Residue replacements at the interface between a 91-residue minibinder and a bacterial zinc ribbon domain-containing protein

The target was a zinc ribbon domain-containing protein from Bacteria; the sequence used may be one domain of it. Replacements were made in the minibinder only, and each mutant was compared with the running best, meaning the best design found up to that point.

Target sequence: MKCPVCGAEIDPPLPIGRREHCEKCGADLHACRCCTFHDTSAYNECREPQADRVVDKEAANFCDYFEPSGIAGTGSGLSDKDKAKSALDDLFKK

Starting minibinder sequence: SPKAMREARIRRTYRKILARINRAIERDRRKLEANRGNPELAANLELYIMRLYEMRRRLLKLMSSPVDEDEFDDPFARFNAMMAIGRILLQ

Backbone model:
């Protein structure tokens, strides 16, 4: 996946734990800034209305609705689906 | 006791995730039936649904076992990763 903060290609374990950091820039990955629901124009900067308010959008959080952005990375739709299949297999290797 | 209260909270959380898994299975089985004429999407739905059943099987095993507080942090993260994968795979 690409780090949503620095753009580096990284390979963190799935599922992304609450203590996981980007190996390149050190950013917390389990954070609103790295979540698919992050939206600076929405209330709480979040498109998930059931999520509790989080003050620091860049800090690791305990949000039960966190979905990591960038699992498929960027690219063609076929490449994205192939990456999604790989992520699905990786998720169940534990 | 404080430990009993934490265990009760964890078991309520397991029931919440189980309900979400069951709703996802029902939704995606309906989507599979509606899209059997699309071989690629149908194959991806079958793979994804198989993994939803596997996640449910693992959760049911956890629910029938003594609570391990070290394992609590995974159930939300794993289910939500499944949802993120599905948004890409099941288009």

Every structure and every outcome described here was computed, not measured, so all statements about binding are predictions.

In the starting model, the target offered a mixed surface. Its C-terminal helix presented the nonpolar residues Leu88, Leu91 and Phe92 beside the charged residues Lys85 and Asp89, while a loop contributed Asp64, Tyr65, Phe66 and Glu67. The binder met this surface with three helices. Helix 3 supplied most of the contacts, helix 2 lay along the target's C-terminal helix, and helix 1 reached Tyr65 through Arg20.

1. Glu71→Lys/Phe76→Tyr, both in binder helix 3, was predicted to be strongly harmful, and the starting design remained the running best. Glu71 had made no lasting contact with the target, whereas Phe76 had rested against target Asp64. The mutant's placement on the target could not be predicted reliably, so its contacts cannot explain the result, and the two replacements cannot be separated.

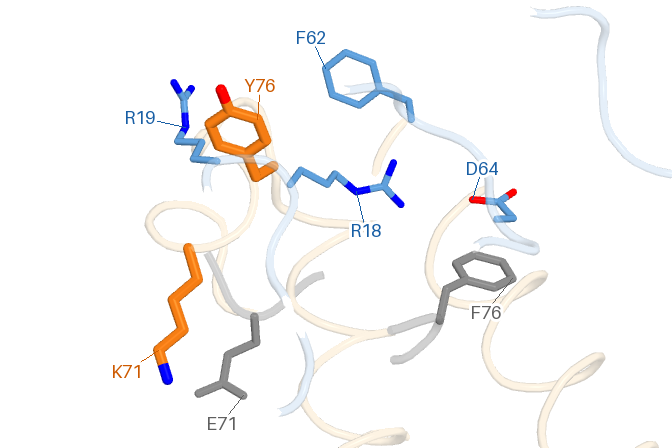
Close-up of Phe76→Tyr and Glu71→Lys, with the mutant laid onto the earlier design's pose, near target Arg18, Arg19, Phe62 and Asp64 (old side chains gray, new ones orange, target residues blue). These views use one predicted model apiece and draw its polar contacts as dashes; the text counts only contacts that most of the models share.

2. Met55→Glu, in helix 2, came out far ahead in the prediction and became the running best. Both side chains touched target Phe92. Elsewhere, binder Asp74 gained a salt bridge with target Arg18, while Leu47 lost its contact with Leu88 and Arg58 lost its hydrogen bonds to the backbone of Phe92 and Lys94. These mixed changes do not account for so large a gain.

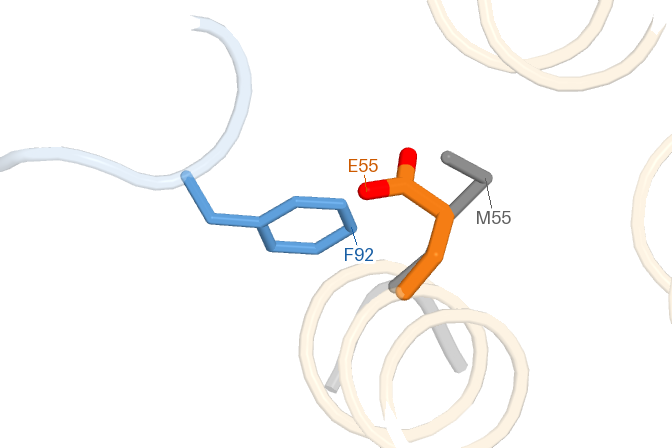
Close-up of Met55→Glu near target Phe92.

3. Arg51→Lys/Asn80→Arg, in helices 2 and 3, sharply decreased predicted affinity and was not carried forward. Lys51 still lay against target Leu88 and Phe92 but lacked the salt bridge that Arg51 had made with Asp89. Asn80 had hydrogen-bonded to the backbone of Asp64 and Phe66; Arg80 kept no stable contact, perhaps because a larger, charged side chain was poorly accommodated there. Arg20 also lost its contacts with Tyr65. The share of each replacement is unknown.

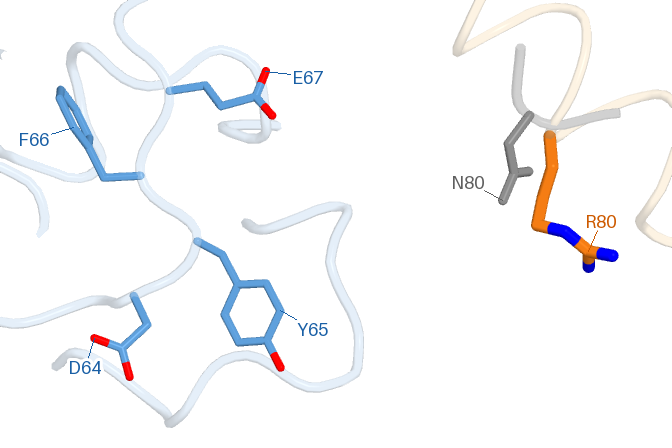
Close-up of Asn80→Arg near target Asp64, Tyr65, Phe66 and Glu67.

4. Pro75→Phe/Ala77→Pro, both in helix 3, increased predicted affinity and became the running best. Residue 75 made no stable target contact before or after. Ala77 had touched target Pro15, and Pro77 reached both Pro15 and Gly17, possibly because its nonpolar side chain is larger. Farther away, Arg9 met Phe62 and Lys16 formed salt bridges with Asp52 and Asp64, although Arg51 lost its salt bridge with Asp89. The pair was tested only together, so neither replacement can be credited alone.

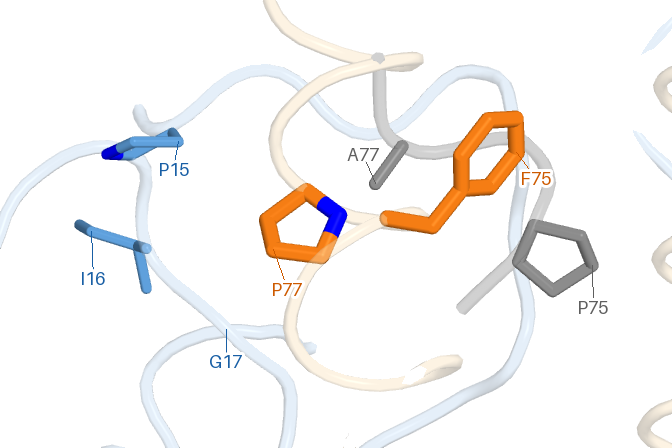
Close-up of Ala77→Pro and Pro75→Phe near target Pro15, Ile16 and Gly17.

5. Lys16→Tyr/Glu55→Ile, in helices 1 and 2, fell far behind in the prediction, leaving the running best unchanged. Tyr16 exchanged the salt bridges with target Asp52 and Asp64 for a hydrogen bond to Glu48 and contact with Glu48 and Tyr65. Ile55 still touched Phe92. The whole binder shifted, and Arg20 paired with Glu67 instead of Asp64. Loss of the positive charge at residue 16 is a plausible cause, but this mutant does not isolate it.

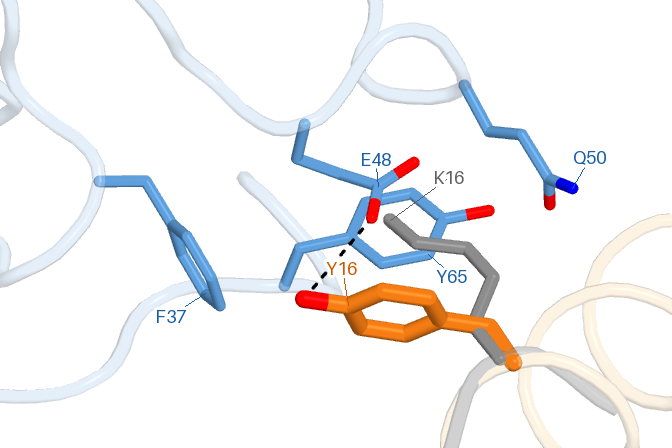
Close-up of Lys16→Tyr, with the old binder laid onto the new pose, near target Phe37, Glu48, Gln50 and Tyr65.

6. Arg20→Leu/Arg87→Leu, in helices 1 and 3, was predicted to be strongly harmful and was set aside. In the running best, Arg20 made a salt bridge with target Asp64, hydrogen-bonded to its backbone and lay against Tyr65, while Arg87 made a salt bridge with Glu67. Leucine is uncharged and cannot replace either ionic pair, which probably mattered. The mutant had no dependable predicted placement, so its new contacts are unknown.

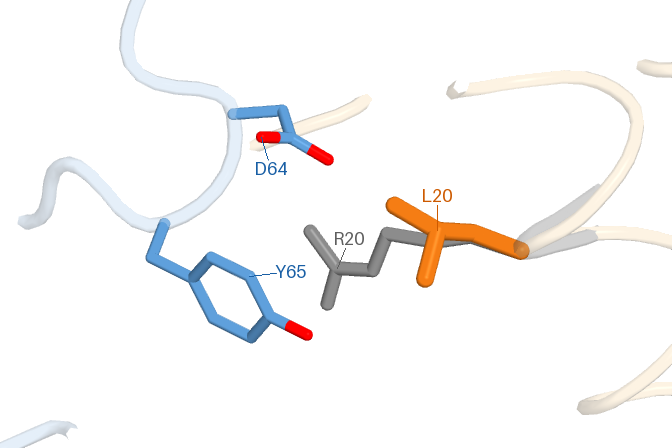
Close-up of Arg20→Leu, with the mutant laid onto the earlier design's pose, near target Asp64 and Tyr65.

7. Thr13→Glu/Ile85→Tyr, in helices 1 and 3, decreased predicted affinity, and the running best stood. Thr13 had only grazed target Phe62; Glu13 made fuller contact with it. Tyr85 touched the same four residues as Ile85 had: Ala84, Ala87, Leu88 and Leu91. Lys16 lost its salt bridge with Asp64, and Leu47 lost its contact with Leu88. The contacts do not show which replacement was responsible.

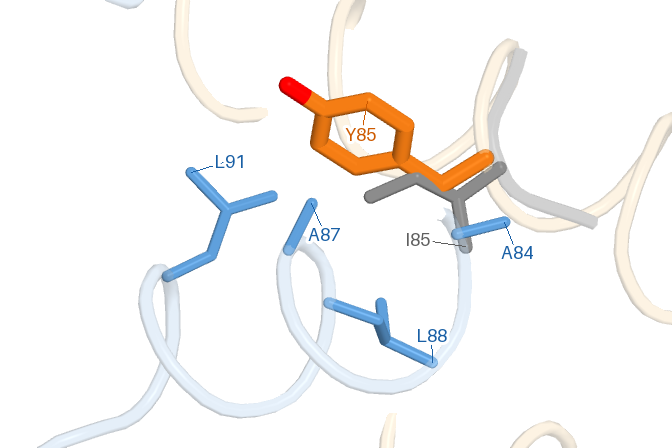
Close-up of Ile85→Tyr near target Ala84, Ala87, Leu88 and Leu91.

8. Phe76→Ile/Leu89→Met, both in helix 3, came out far behind in the prediction and was not kept. By this stage Phe76 lay among target Arg18, His30, Phe62, Cys63 and Asp64. Ile76 had only marginal contact with three of them, as might be expected of a smaller side chain without an aromatic ring. Met89 kept the contact with Lys85 and added Leu88. Asn80 also lost a hydrogen bond to His30. The weakened contacts at residue 76 are suggestive, but the pair was not separated.

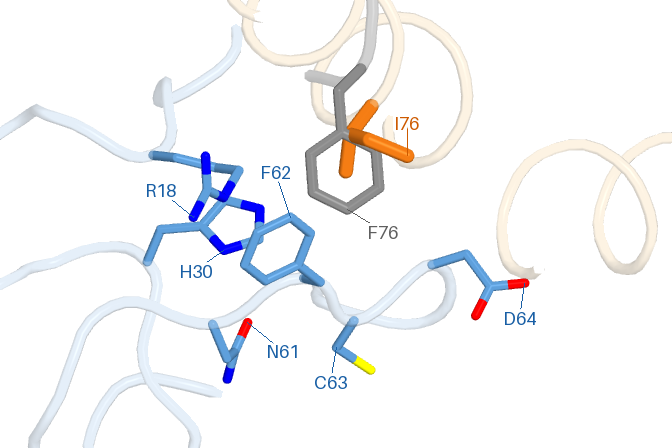
Close-up of Phe76→Ile near target Arg18, His30, Asn61, Phe62, Cys63 and Asp64.

9. Phe72→Tyr, in helix 3, sharply decreased predicted affinity, so phenylalanine was retained. Both aromatic side chains lay against target Phe62, and the only recorded loss was contact between binder Phe76 and target Arg18. The added hydroxyl may be unwelcome beside a nonpolar residue, but the contacts alone do not explain the size of the drop.

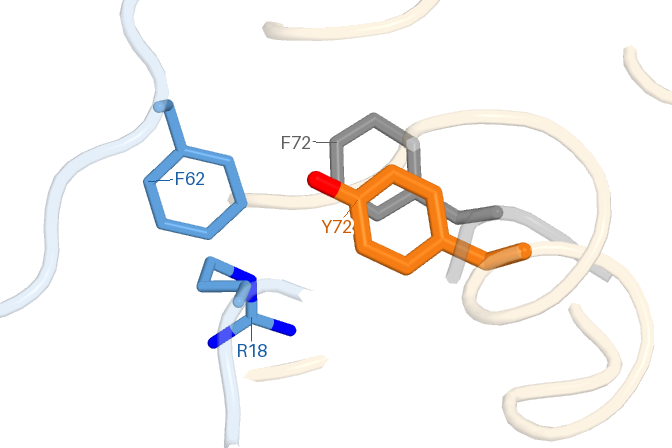
Close-up of Phe72→Tyr near target Arg18 and Phe62.

10. Lys16→Tyr, in helix 1 and this time alone, was predicted to be strongly harmful, and lysine stayed in the running best. Lys16 had made salt bridges with target Asp52 and Asp64. Tyrosine cannot supply that positive charge, which offers a reasonable explanation. The mutant could not be placed reliably on the target, but the result shows that this replacement was enough by itself for a large predicted loss.

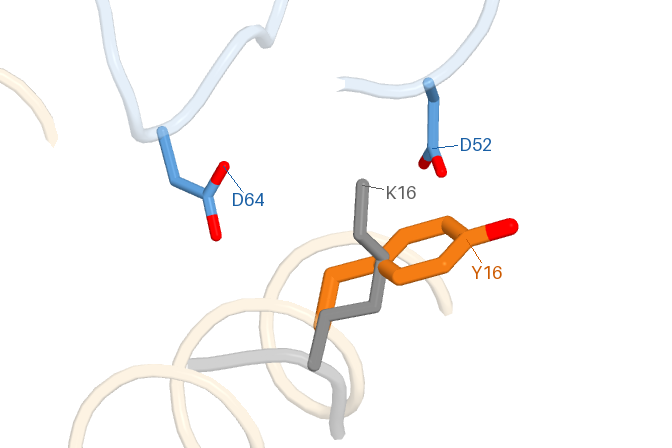
Close-up of Lys16→Tyr near target Asp52 and Asp64.

11. Glu55→Met/Ala84→Arg, in helices 2 and 3, came out ahead in the prediction and became the running best. Met55, the starting residue, again touched target Phe92, as Glu55 had. Ala84 and Arg84 both contacted Glu67; arginine's positive charge could suit that acidic neighbor, though no salt bridge was predicted. Arg51 regained its salt bridge with Asp89, and Arg58 regained a hydrogen bond to the backbone of Phe92. The gain belongs to the pair, not to either replacement.

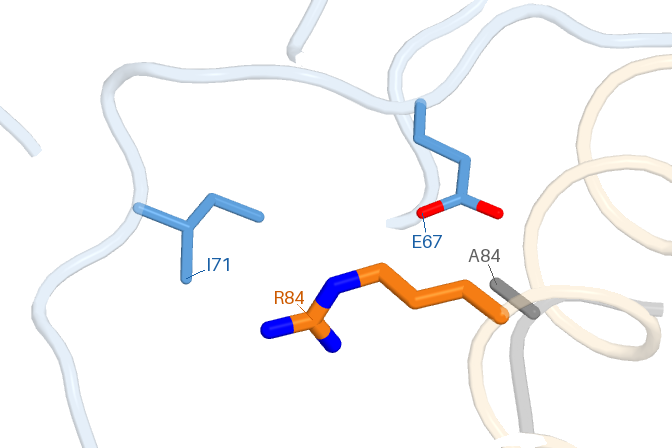
Close-up of Ala84→Arg near target Glu67 and Ile71.

12. Met82→Ala/Leu89→Ile, both in helix 3, was predicted to be essentially neutral and was not adopted. Met82 had lain against target Leu88 and Phe92, whereas the smaller Ala82 made only slight contact with Leu88 and Leu91. Ile89 kept Lys85 and added Ala84. Asn44 gained a hydrogen bond to Lys85, while Asn80 lost contact with Phe66. Small gains and losses may have offset one another.

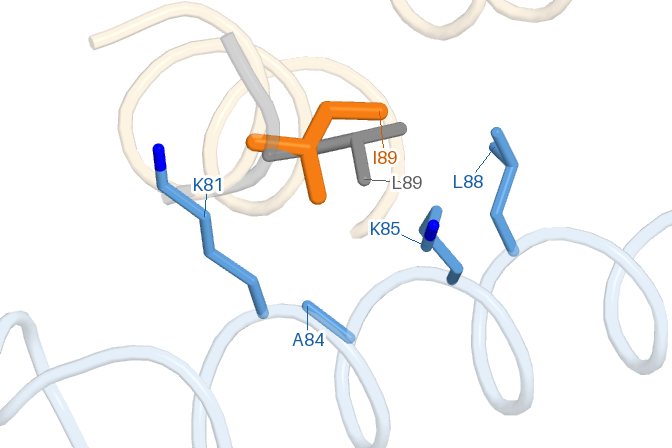
Close-up of Leu89→Ile near target Lys81, Ala84, Lys85 and Leu88.

13. Arg58→Lys/Phe79→Leu, in helices 2 and 3, greatly reduced predicted affinity, and both original residues were kept. Arg58 had contacted target Phe92 and hydrogen-bonded to its backbone; Lys58 held no stable contact. Phe79 had rested against Asp64, and Leu79 did not. Salt bridges from Arg12 to Asp52 and from Lys16 to Asp64 also disappeared. Positive charge alone apparently did not preserve the role of Arg58, but the effects of the two replacements remain entangled.

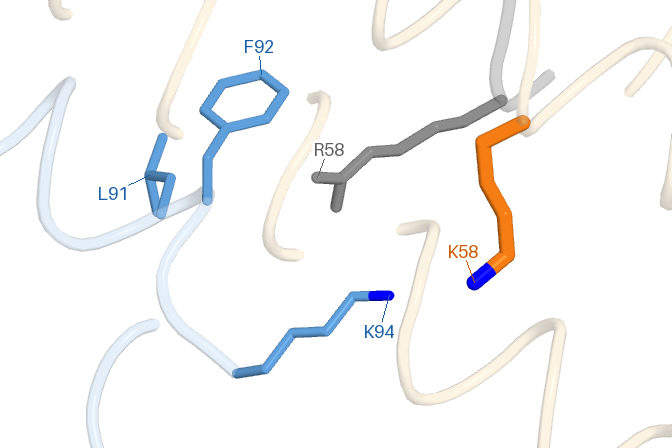
Close-up of Arg58→Lys near target Leu91, Phe92 and Lys94.

14. Pro77→Ser/Asn80→Arg, both in helix 3, was predicted to be highly unfavorable and was rejected. Ser77 kept contact with target Pro15 but lost Gly17. Arg80 retained the hydrogen bond to His30 and contact with Phe66, and its side chain hydrogen-bonded to the backbone of Ile16 instead of Cys63. Having contacts was therefore not enough; the larger, charged arginine may still have suited this site poorly. The contribution of Ser77 is unresolved.

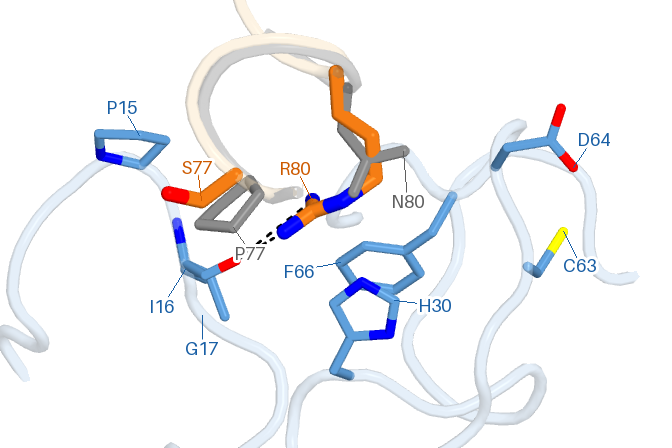
Close-up of Asn80→Arg and Pro77→Ser near target Pro15, Ile16, Gly17, His30, Cys63, Asp64 and Phe66.

15. Phe76→Glu/Arg78→Phe, both in helix 3, fell well short of the running best in the prediction and was dropped. Glu76 lost all the stable contacts of Phe76, and its negative charge would be unfavorable near target Asp64. Phe78 touched Leu91 and Phe92 but gave up the hydrogen bond from Arg78 to the backbone of Leu91. The binder also shifted, losing salt bridges from Arg12 and Lys16 to Asp52. The replacements were not tested separately.

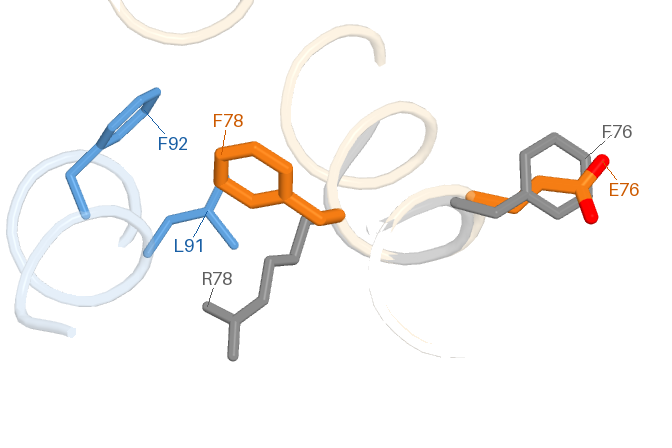
Close-up of Arg78→Phe and Phe76→Glu, with the old binder laid onto the new pose, near target Leu91 and Phe92.

16. Phe79→Met, in helix 3, was predicted to be harmful, though not drastically so, and phenylalanine was retained. Met79 lost the contact with target Asp64. Elsewhere, Asn80 moved from Phe66 to Asp64, Arg12 lost its salt bridge with Asp52, and Arg78 lost contact with Leu91. Methionine is nonpolar but not aromatic, so the ring itself may matter here.

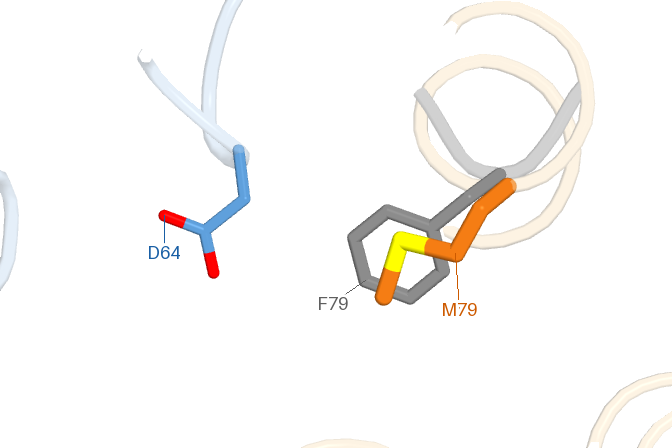
Close-up of Phe79→Met near target Asp64.

17. Arg20→Glu/Arg51→His, in helices 1 and 2, caused a large drop in predicted affinity and left the running best in place. Glu20 put a negative charge near target Asp64, where Arg20 had made a salt bridge; repulsion is a likely contributor. His51 kept contact with Leu88 and Phe92 and replaced the salt bridge to Asp89 with a hydrogen bond. Arg78 also came near Lys94, which carries the same charge. The two replacements cannot be ranked.

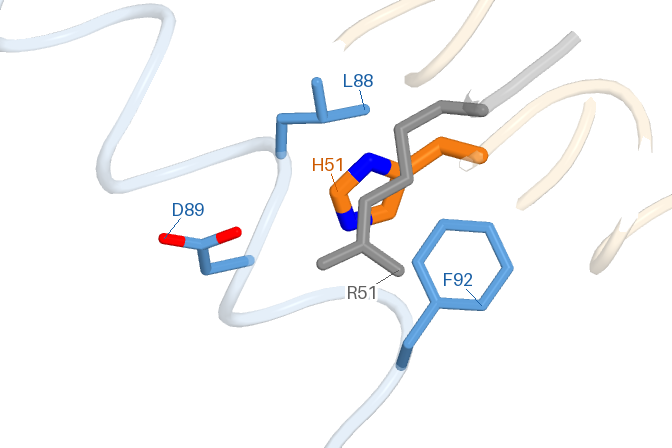
Close-up of Arg51→His near target Leu88, Asp89 and Phe92.

The overall best was the Glu55→Met/Ala84→Arg mutant. Relative to the starting design it carried Phe75, Pro77 and Arg84, with Met55 restored. It was predicted to bind far better than the start, with a confidently modelled interface.

Final minibinder sequence: SPKAMREARIRRTYRKILARINRAIERDRRKLEANRGNPELAANLELYIMRLYEMRRRLLKLMSSPVDEDEFDDFFPRFNAMMRIGRILLQ

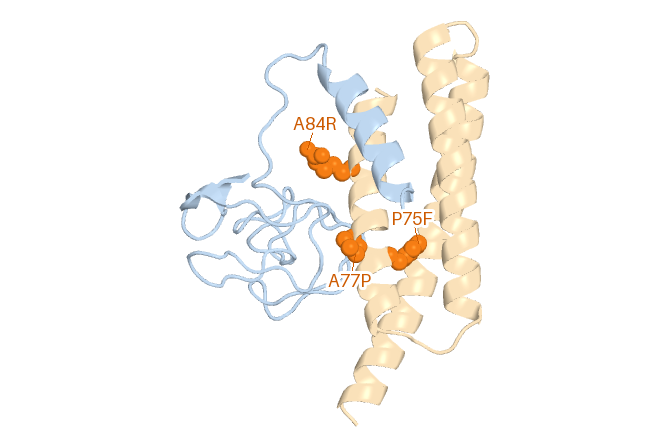
The whole final complex, with the target in pale blue, the binder in pale orange and the side chains that differ from the start shown as orange spheres.

Overall, the predictions favor a binder that matches this target's acidic and nonpolar patches separately. In helix 1, they favor a basic residue at 16, facing target Asp52 and Asp64: Lys16→Tyr was strongly harmful alone. Arginine at 20 is also favored near Asp64, with leucine and especially acidic glutamate to be avoided, although both were tested only in pairs.

In helix 3, the predictions favor phenylalanine at 72, 76 and 79. The evidence is direct for 72 and 79, while every test of 76 included a second replacement. Asparagine is favored at 80, where arginine appeared in two strongly harmful pairs. Proline at 77, reaching Pro15 and Gly17, belonged to a helpful pair, but its own effect was not isolated.

Along the target's C-terminal helix, the final model used Met82 and Ile85 against nonpolar residues, Arg51 against Asp89, and Arg58 and Arg78 at the backbone of Phe92 and Leu91. Retaining these arginines is the cautious choice, since their replacements appeared only in harmful pairs. Residues 82 and 89 looked more tolerant, as changing both together was neutral.

Residue 55 gives no simple rule: glutamate helped in the starting design, yet methionine returned in a helpful pair with Arg84. The preference there may depend on the surrounding sequence, and testing each replacement singly would be the clearest next step.